A minibinder and its variants against a Mut/NUDIX family protein

The target was a Mut/NUDIX family protein.

Target sequence: MTVPIFGDKIDDQHYTARYGVYAVIPNSAKTEIILVQAPNGAWFLPGGEIETGESQLQALERELVEELGFSANIGYYYGQADEYFYSRHRDTYYYNPAYLYEVTSFQAISKPLEDFNHLAWFPIGDAIAVLKRGSHRWGVEEWQKKHH

Starting binder sequence: MKGLTPEELAAKRKERLVKAKKSFETRLGLAIAKGAPQKELERILRKGASRAEYIMFADPDEDDYF

Computed backbone of the complex, before any changes:
Amino acid sequence: MTVPIFGDKIDDQHYTARYGVYAVIPNSAKTEIILVQAPNGAWFLPGGEIETGESQLQALERELVEELGFSANIGYYYGQADEYFYSRHRDTYYYNPAYLYEVTSFQAISKPLEDFNHLAWFPIGDAIAVLKRGSHRWGVEEWQKKHH
Amino acid sequence: MKGLTPEELAAKRKERLVKAKKSFETRLGLAIAKGAPQKELERILRKGASRAEYIMFADPDEDDYF
Repeated sequence: MTVPIFGDKIDDQHYTARYGVYAVIPNSAKTEIILVQAPNGAWFLPGGEIETGESQLQALERELVEELGFSANIGYYYGQADEYFYSRHRDTYYYNPAYLYEVTSFQAISKPLEDFNHLAWFPIGDAIAVLKRGSHRWGVEEWQKKHH
Repeated sequence: MKGLTPEELAAKRKERLVKAKKSFETRLGLAIAKGAPQKELERILRKGASRAEYIMFADPDEDDYF
């Protein structure tokens, strides 16, 4: 019904919008999902910013090749979850709607184009525990509900 | 989980910056060889600059990602 909201929005603060698309990608056994560790050490769902002129699906397909080297079949749409945060290194307050998708199958077609991240498979509970953003945890929890 | 010393953190940042530079130089070179339009070359350069900034300056506990 309502979009879940994460982070603490500060009243009367200007927020720069950054729209993101992210994927829950289980292994074949559906016991683990792959996460991306950014260079600062934090763990995120695969995905990223939707660029000008892209649809959500185009952006997600592009990001999965860039971050994972995956060609993926994108399936169920879980919905939108919003994140509010302050970026210290950019000195910017961001409003970051996240659009969360399931990947139903994938094929590794190359090495990641951005090979400076680390990738790891996490058991579902561990993934929820390490994910940096509440909006990303929400996506994994929606996946759990669908497959429970 | 153990934290990194300032020296260990600096070394990890330097290592990742080298990887990122090579990654974006390769992507740029391939795009040039394929005759990609100027807009695409500018996109690649902008992404590379954004990634380098993140690698060098994002704090370990920061929420920001790409």

All structures and binding effects described here were computed, and none was measured.

The first variant, R51G in the binder's second helix, was a much poorer predicted binder than the starting design. The arginine had formed a salt bridge with target E114 and rested against target F116. With glycine, the binder could not be placed reliably. Losing those contacts probably mattered, and glycine may also have loosened the helix.

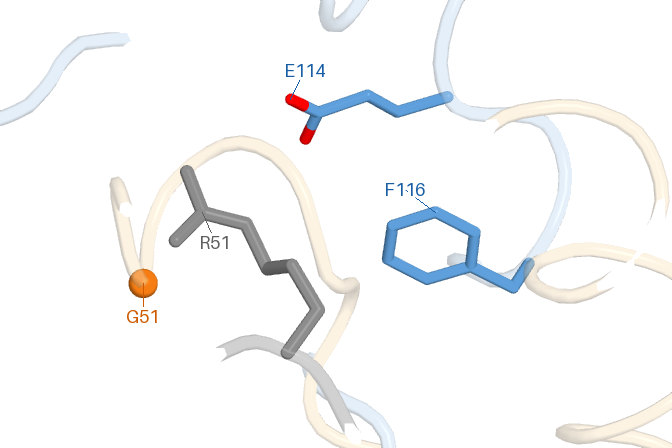
R51G overlaid on the earlier pose near target E114 and F116, with the old side chain in gray, the new in orange and target residues in blue. Throughout, dashed lines are the polar contacts of just the one model drawn; the text goes by what most predictions agree on, which may be fewer bonds.

R27M, in the first helix, greatly improved predicted binding. Arginine had paired with target E66 and E114, whereas methionine lay against target E66 and L113. Binder S23 gained a hydrogen bond to the backbone of target D115, and binder R46 replaced R43 and K47 as the salt-bridge partner of target E51. A flexible nonpolar side chain may have fitted here better than another positive charge. This variant became the incumbent, the best design so far and the basis for further mutations.

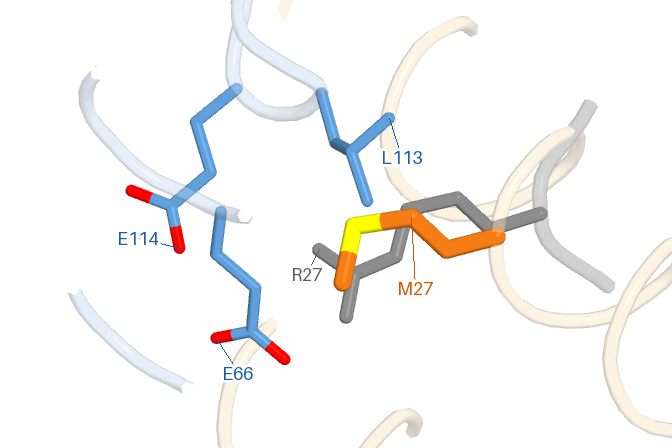
R27M with target E66, L113 and E114.

With R43Y, in the second helix, predicted binding was sharply reduced. Binder R43 had lain against target E51 and R62 and formed a salt bridge with target E66. Tyrosine removed the like charge beside R62, but it could not supply the salt bridge, and no dependable bound arrangement emerged.

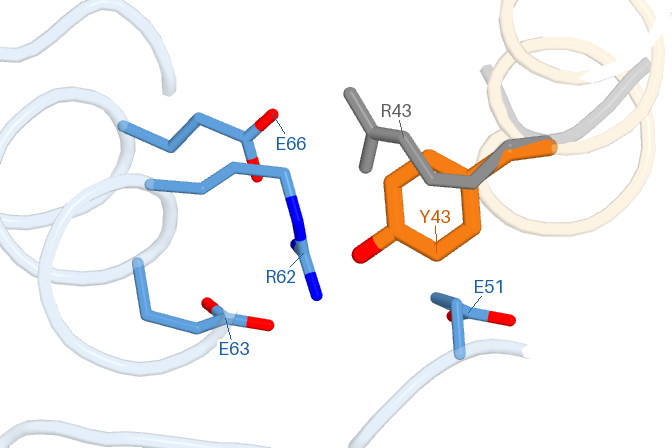
R43Y overlaid on the earlier pose near target E51, R62, E63 and E66.

The second-helix mutation I55V gave a much poorer predicted binder. Both isoleucine and valine touched target P39, so the contacts did not explain the loss. Valine is one carbon smaller and may have filled the space less snugly.

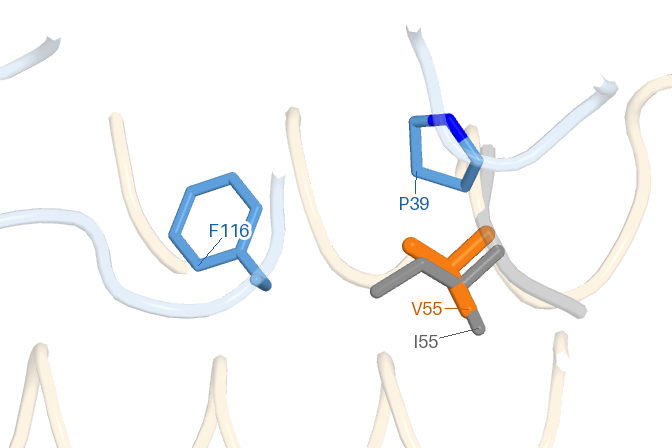
I55V with target P39 and F116.

K47E, in the same helix, greatly reduced predicted binding. The lysine had made salt bridges with target E63, E66 and E114, despite the nearby positive charge of target R62. The variant's placement was uncertain, but a carboxylate facing this acidic cluster would probably be repelled.

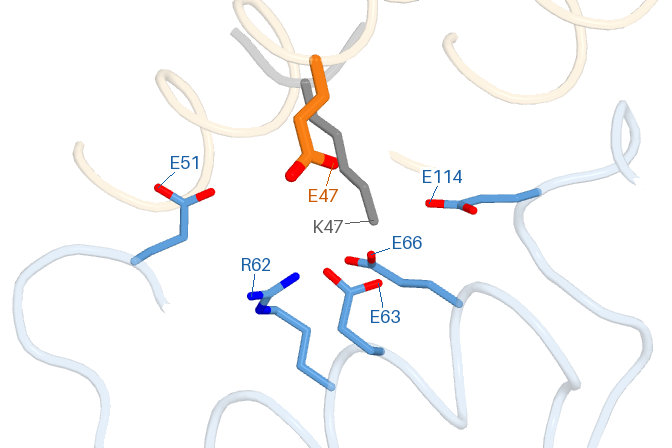
K47E with target E51, R62, E63, E66 and E114.

The R43H variant was a far poorer predicted binder than the incumbent. Histidine still touched target E51 and R62 and made hydrogen bonds to target E51 and E66, but the salt bridge was gone. Binder S23 also lost its hydrogen bond to the backbone of target L113. A shorter, mostly neutral side chain apparently could not stand in for arginine, even with the same partners.

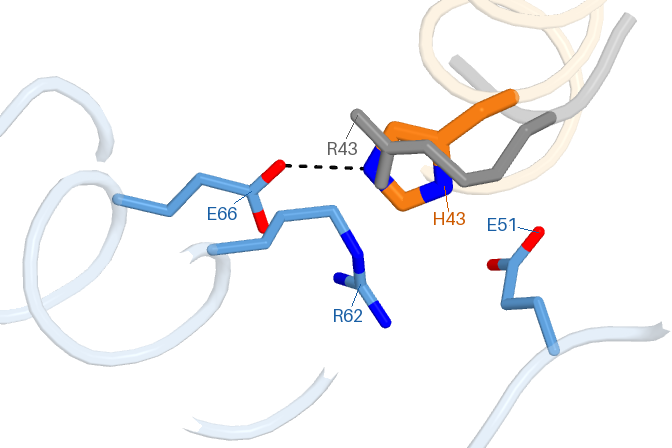
R43H with target E51, R62 and E66.

Predicted binding was greatly reduced by R43V. Valine is short and uncharged, with no means of reproducing the arginine's bridge to target E66, and its branching suits helices poorly. The modelled complex was too uncertain to show what contacts remained.

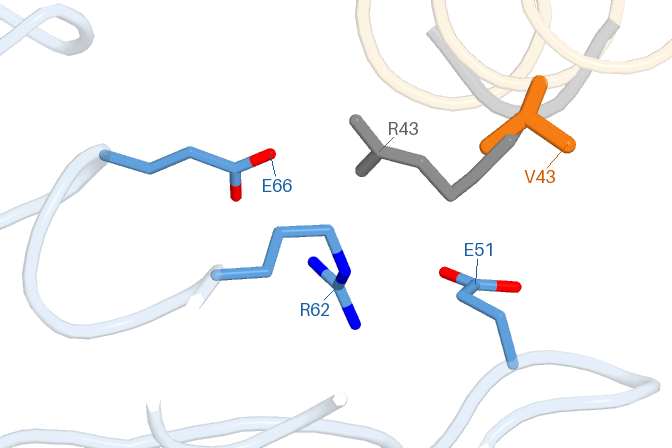
R43V with target E51, R62 and E66.

Y65D, in the binder's C-terminal loop, left predicted binding about the same. Tyrosine had sat against target A38, P39 and F44 and hydrogen-bonded to target N117. Aspartate instead lay by target R18 and F85, forming a salt bridge with R18, while binder D63 and D64 lost contact with F85. The new charge pair may have offset the lost packing. The incumbent kept Y65.

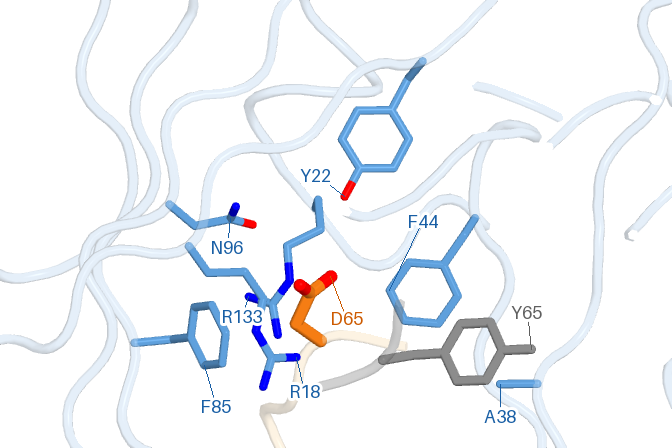
Y65D with target residues including R18, A38, F44 and F85.

At the neighboring loop position, D64Y made a poorer predicted binder. The aspartate had formed salt bridges with target R18 and R90 and a hydrogen bond with target S87. Tyrosine offered only contact with the rings of target F44 and F85, which seemingly did not repay the loss of that polar network.

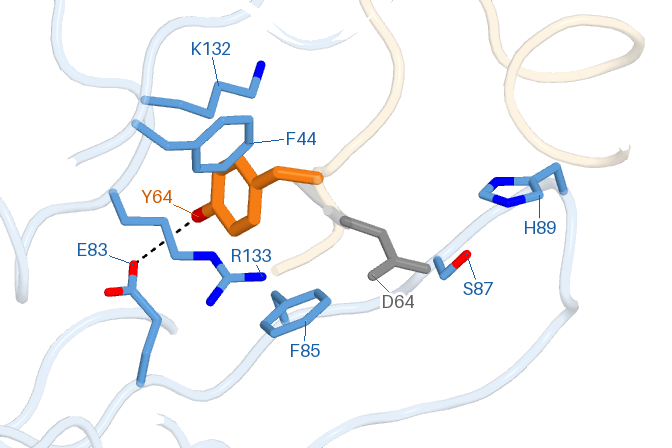
D64Y with target residues including F44, F85, S87 and H89.

R43G reduced predicted binding by a large margin. Glycine kept no lasting contact with the target, and binder R46 lost its salt bridge to target E51. New contacts from binder K2 to target H118, A120 and W121 did not compensate. Tyrosine, histidine, valine and glycine had all fared badly here, suggesting a need for arginine's charge and reach.

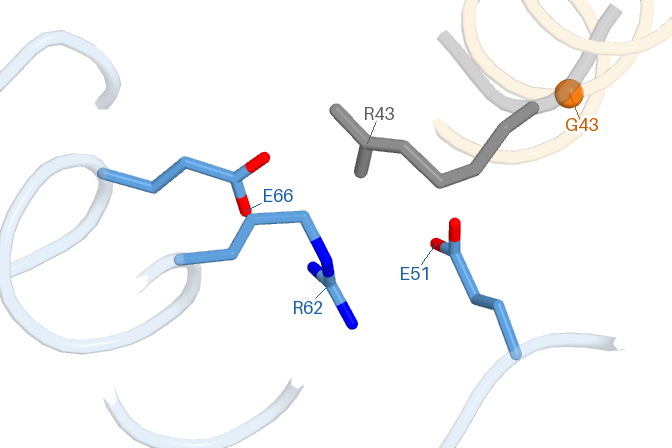
R43G with target E51, R62 and E66.

The first-helix mutation R16N produced a better predicted binder. Arginine had leaned on target P39 and hydrogen-bonded to the backbones of target P39 and F116, residues that asparagine only grazed. Elsewhere, binder M1 met target N40, binder I55 reached target F116, and binder D61 gained a salt bridge with target K132. The smaller side chain may have let other parts of the binder settle closer. The new incumbent carried R16N+R27M.

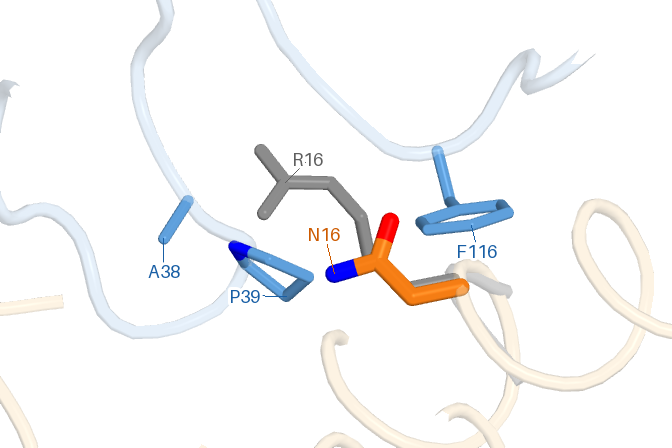
R16N with target A38, P39 and F116.

Predicted binding was essentially unchanged by Y54S, in the second helix. The tyrosine had contacted target A38, P39, N40 and H89, with a hydrogen bond to N40. Serine gave up the packing but hydrogen-bonded to target H89 and R90 and, through its backbone, to N40. These polar contacts appeared to balance the missing ring, and the mutation was not carried forward.

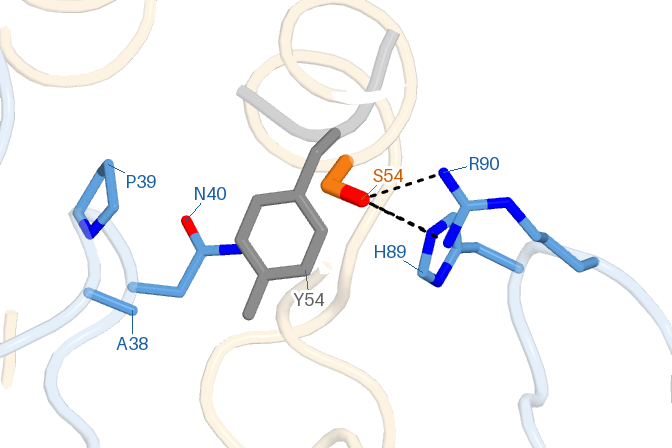
Y54S with target A38, P39, N40, H89 and R90.

A20L, in the first helix, yielded a much poorer predicted binder. Leucine touched target F116 just as alanine had, but the salt bridge from binder D61 to target K132 disappeared, as did a backbone hydrogen bond between binder F66 and target E49. Extra bulk against F116 may have shifted the binder enough to disturb its tail.

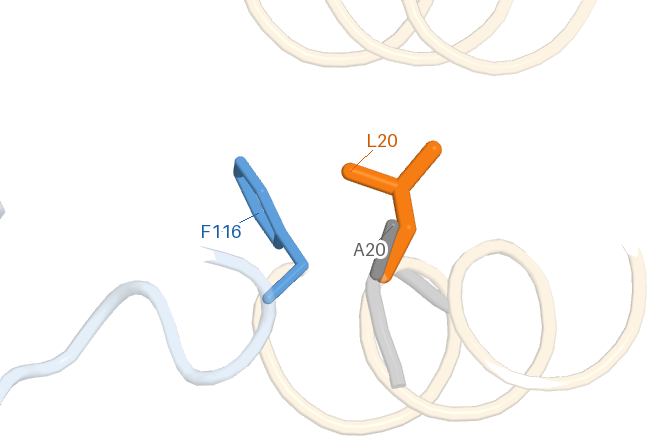
A20L with target F116.

With Y54F, predicted binding improved. Phenylalanine preserved the contacts with target A38, P39, N40 and H89 and gave up the hydrogen bond to N40. In the tail, binder D63 moved its salt bridge from target K132 to R133. The tyrosine hydroxyl may have cost more to remove from water than its hydrogen bond returned. Since serine had matched tyrosine, a ring seemed dispensable, though most useful when wholly nonpolar. The incumbent became R16N+R27M+Y54F.

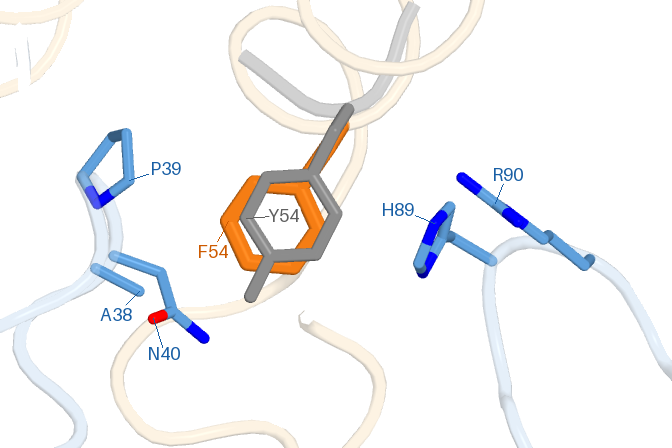
Y54F with target A38, P39, N40, H89 and R90.

R43V, made this time on the updated incumbent, was a far poorer predicted binder. Valine only brushed target E51, losing the arginine's contact with target R62 and its bridge to target E66. Binder K47 also lost its bridge to target E63. The mutations gained elsewhere had evidently not relaxed the preference for arginine.

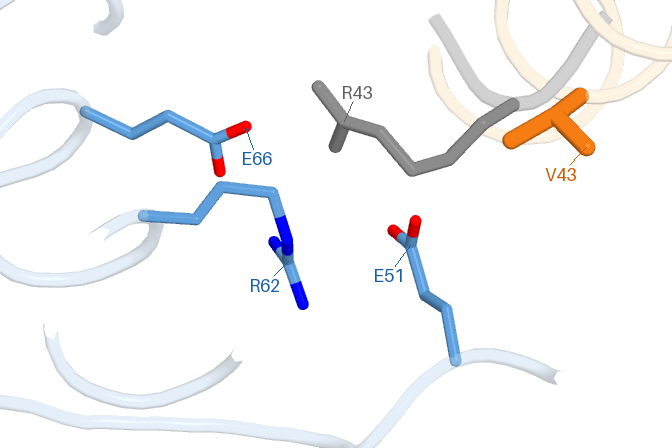
R43V beside target E51, R62 and E66.

In the second helix, R46L strongly reduced predicted binding. The incumbent's arginine made only marginal contact with target E51, and leucine had no persistent partner. Binder R43 left target R62 and paired with E51, while binder D61 lost its backbone hydrogen bond with target N40 and its salt bridge with target K132. The direct contact did not account for so large an effect, though longer-range attraction to the acidic surface might.

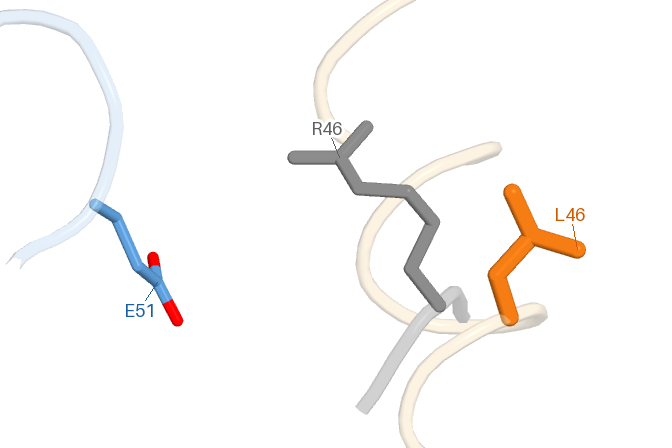
R46L with target E51.

The M27Q variant was a much poorer predicted binder. Methionine had nestled against target E66 and L113, but glutamine scarcely reached target L113 and E114. Binder S23 lost its contact with target F116 and its hydrogen bond to the backbone of target D115. Glutamine resembles methionine in size, so this result, like the comparison with arginine, pointed to nonpolar character as the useful property.

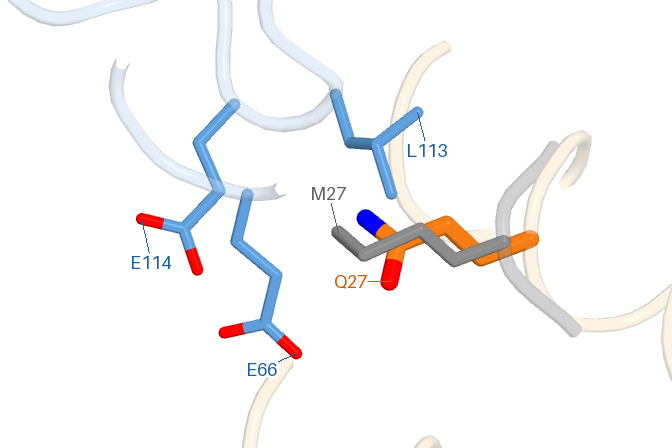
M27Q with target E66, L113 and E114.

Predicted binding was reduced by E62R, in the C-terminal loop. Glutamate had hydrogen-bonded to the backbones of target R88 and H89 and to the H89 side chain. Arginine lost these bonds and placed a positive charge near R88. Binder D63 took over some of the glutamate's contacts, which may have softened the loss.

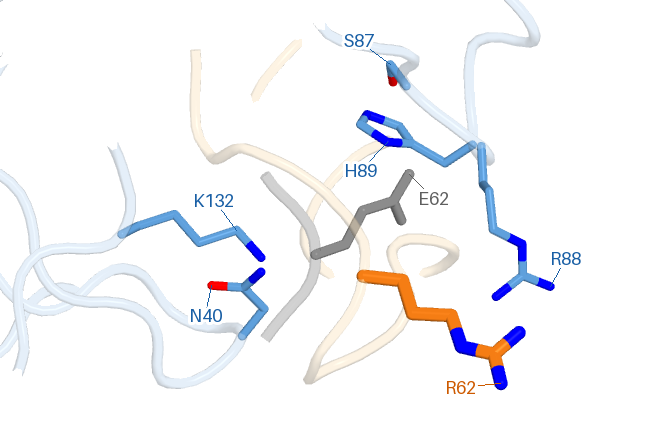
E62R with target N40, S87, R88, H89 and K132.

R46Y gave a far poorer predicted binder. Tyrosine made no stable contact in place of the arginine's light touch on target E51. Binder R43 again left target R62 and paired with E51, and binder M27 lost contact with target E66. As leucine had caused the same shift in R43, the charge of binder R46 may have helped keep its neighbors in position.

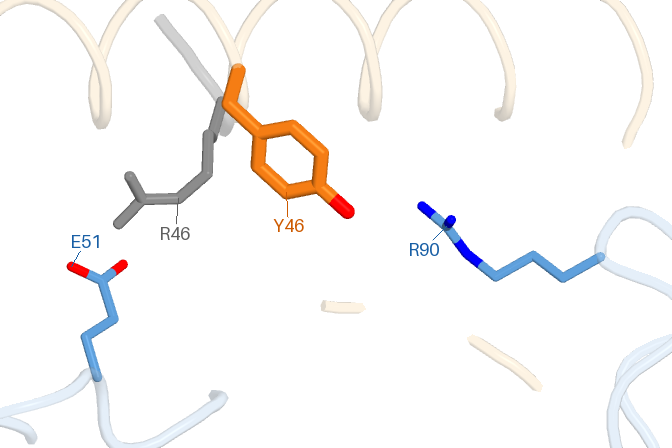
R46Y with target E51 and R90.

The best design of the series was R16N+R27M+Y54F, a much better predicted binder than the start, with a confidently modelled interface.

Final binder sequence: MKGLTPEELAAKRKENLVKAKKSFETMLGLAIAKGAPQKELERILRKGASRAEFIMFADPDEDDYF

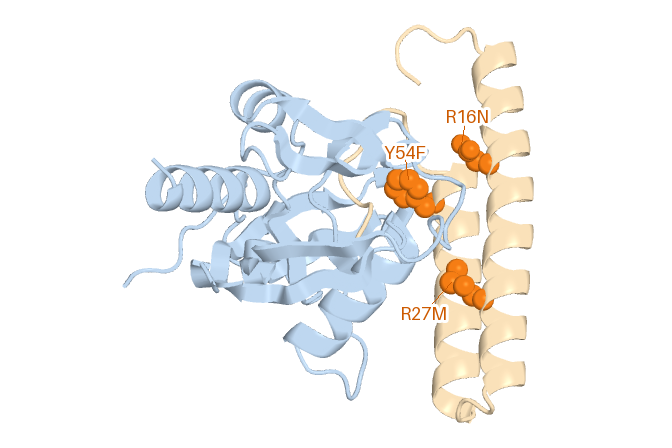
The whole final complex, with the target in pale blue, the binder in pale orange and the side chains changed by R16N+R27M+Y54F as orange spheres.

Against this target, the predictions favored long, positive side chains on the binder's second helix. Binder R43, R46 and K47 faced the acidic patch of target E51, E63, E66 and E114, with binder R51 beside target F116, and every replacement tried at these positions greatly reduced predicted binding. Around target L113, F116 and P39, the preference was for closely fitted nonpolar residues: methionine at binder position 27, alanine at 20, isoleucine at 55 and phenylalanine at 54. Asparagine was preferred to arginine at binder position 16.

In the binder's tail, the predictions favored acidic E62 and D64 against target R18 and the stretch from S87 to R90, while binder position 65 accepted either tyrosine or aspartate. They argued against removing or reversing the second helix's interface positive charges, placing a polar residue at 27, enlarging A20, shortening I55, or giving up the carboxylate of E62 or D64.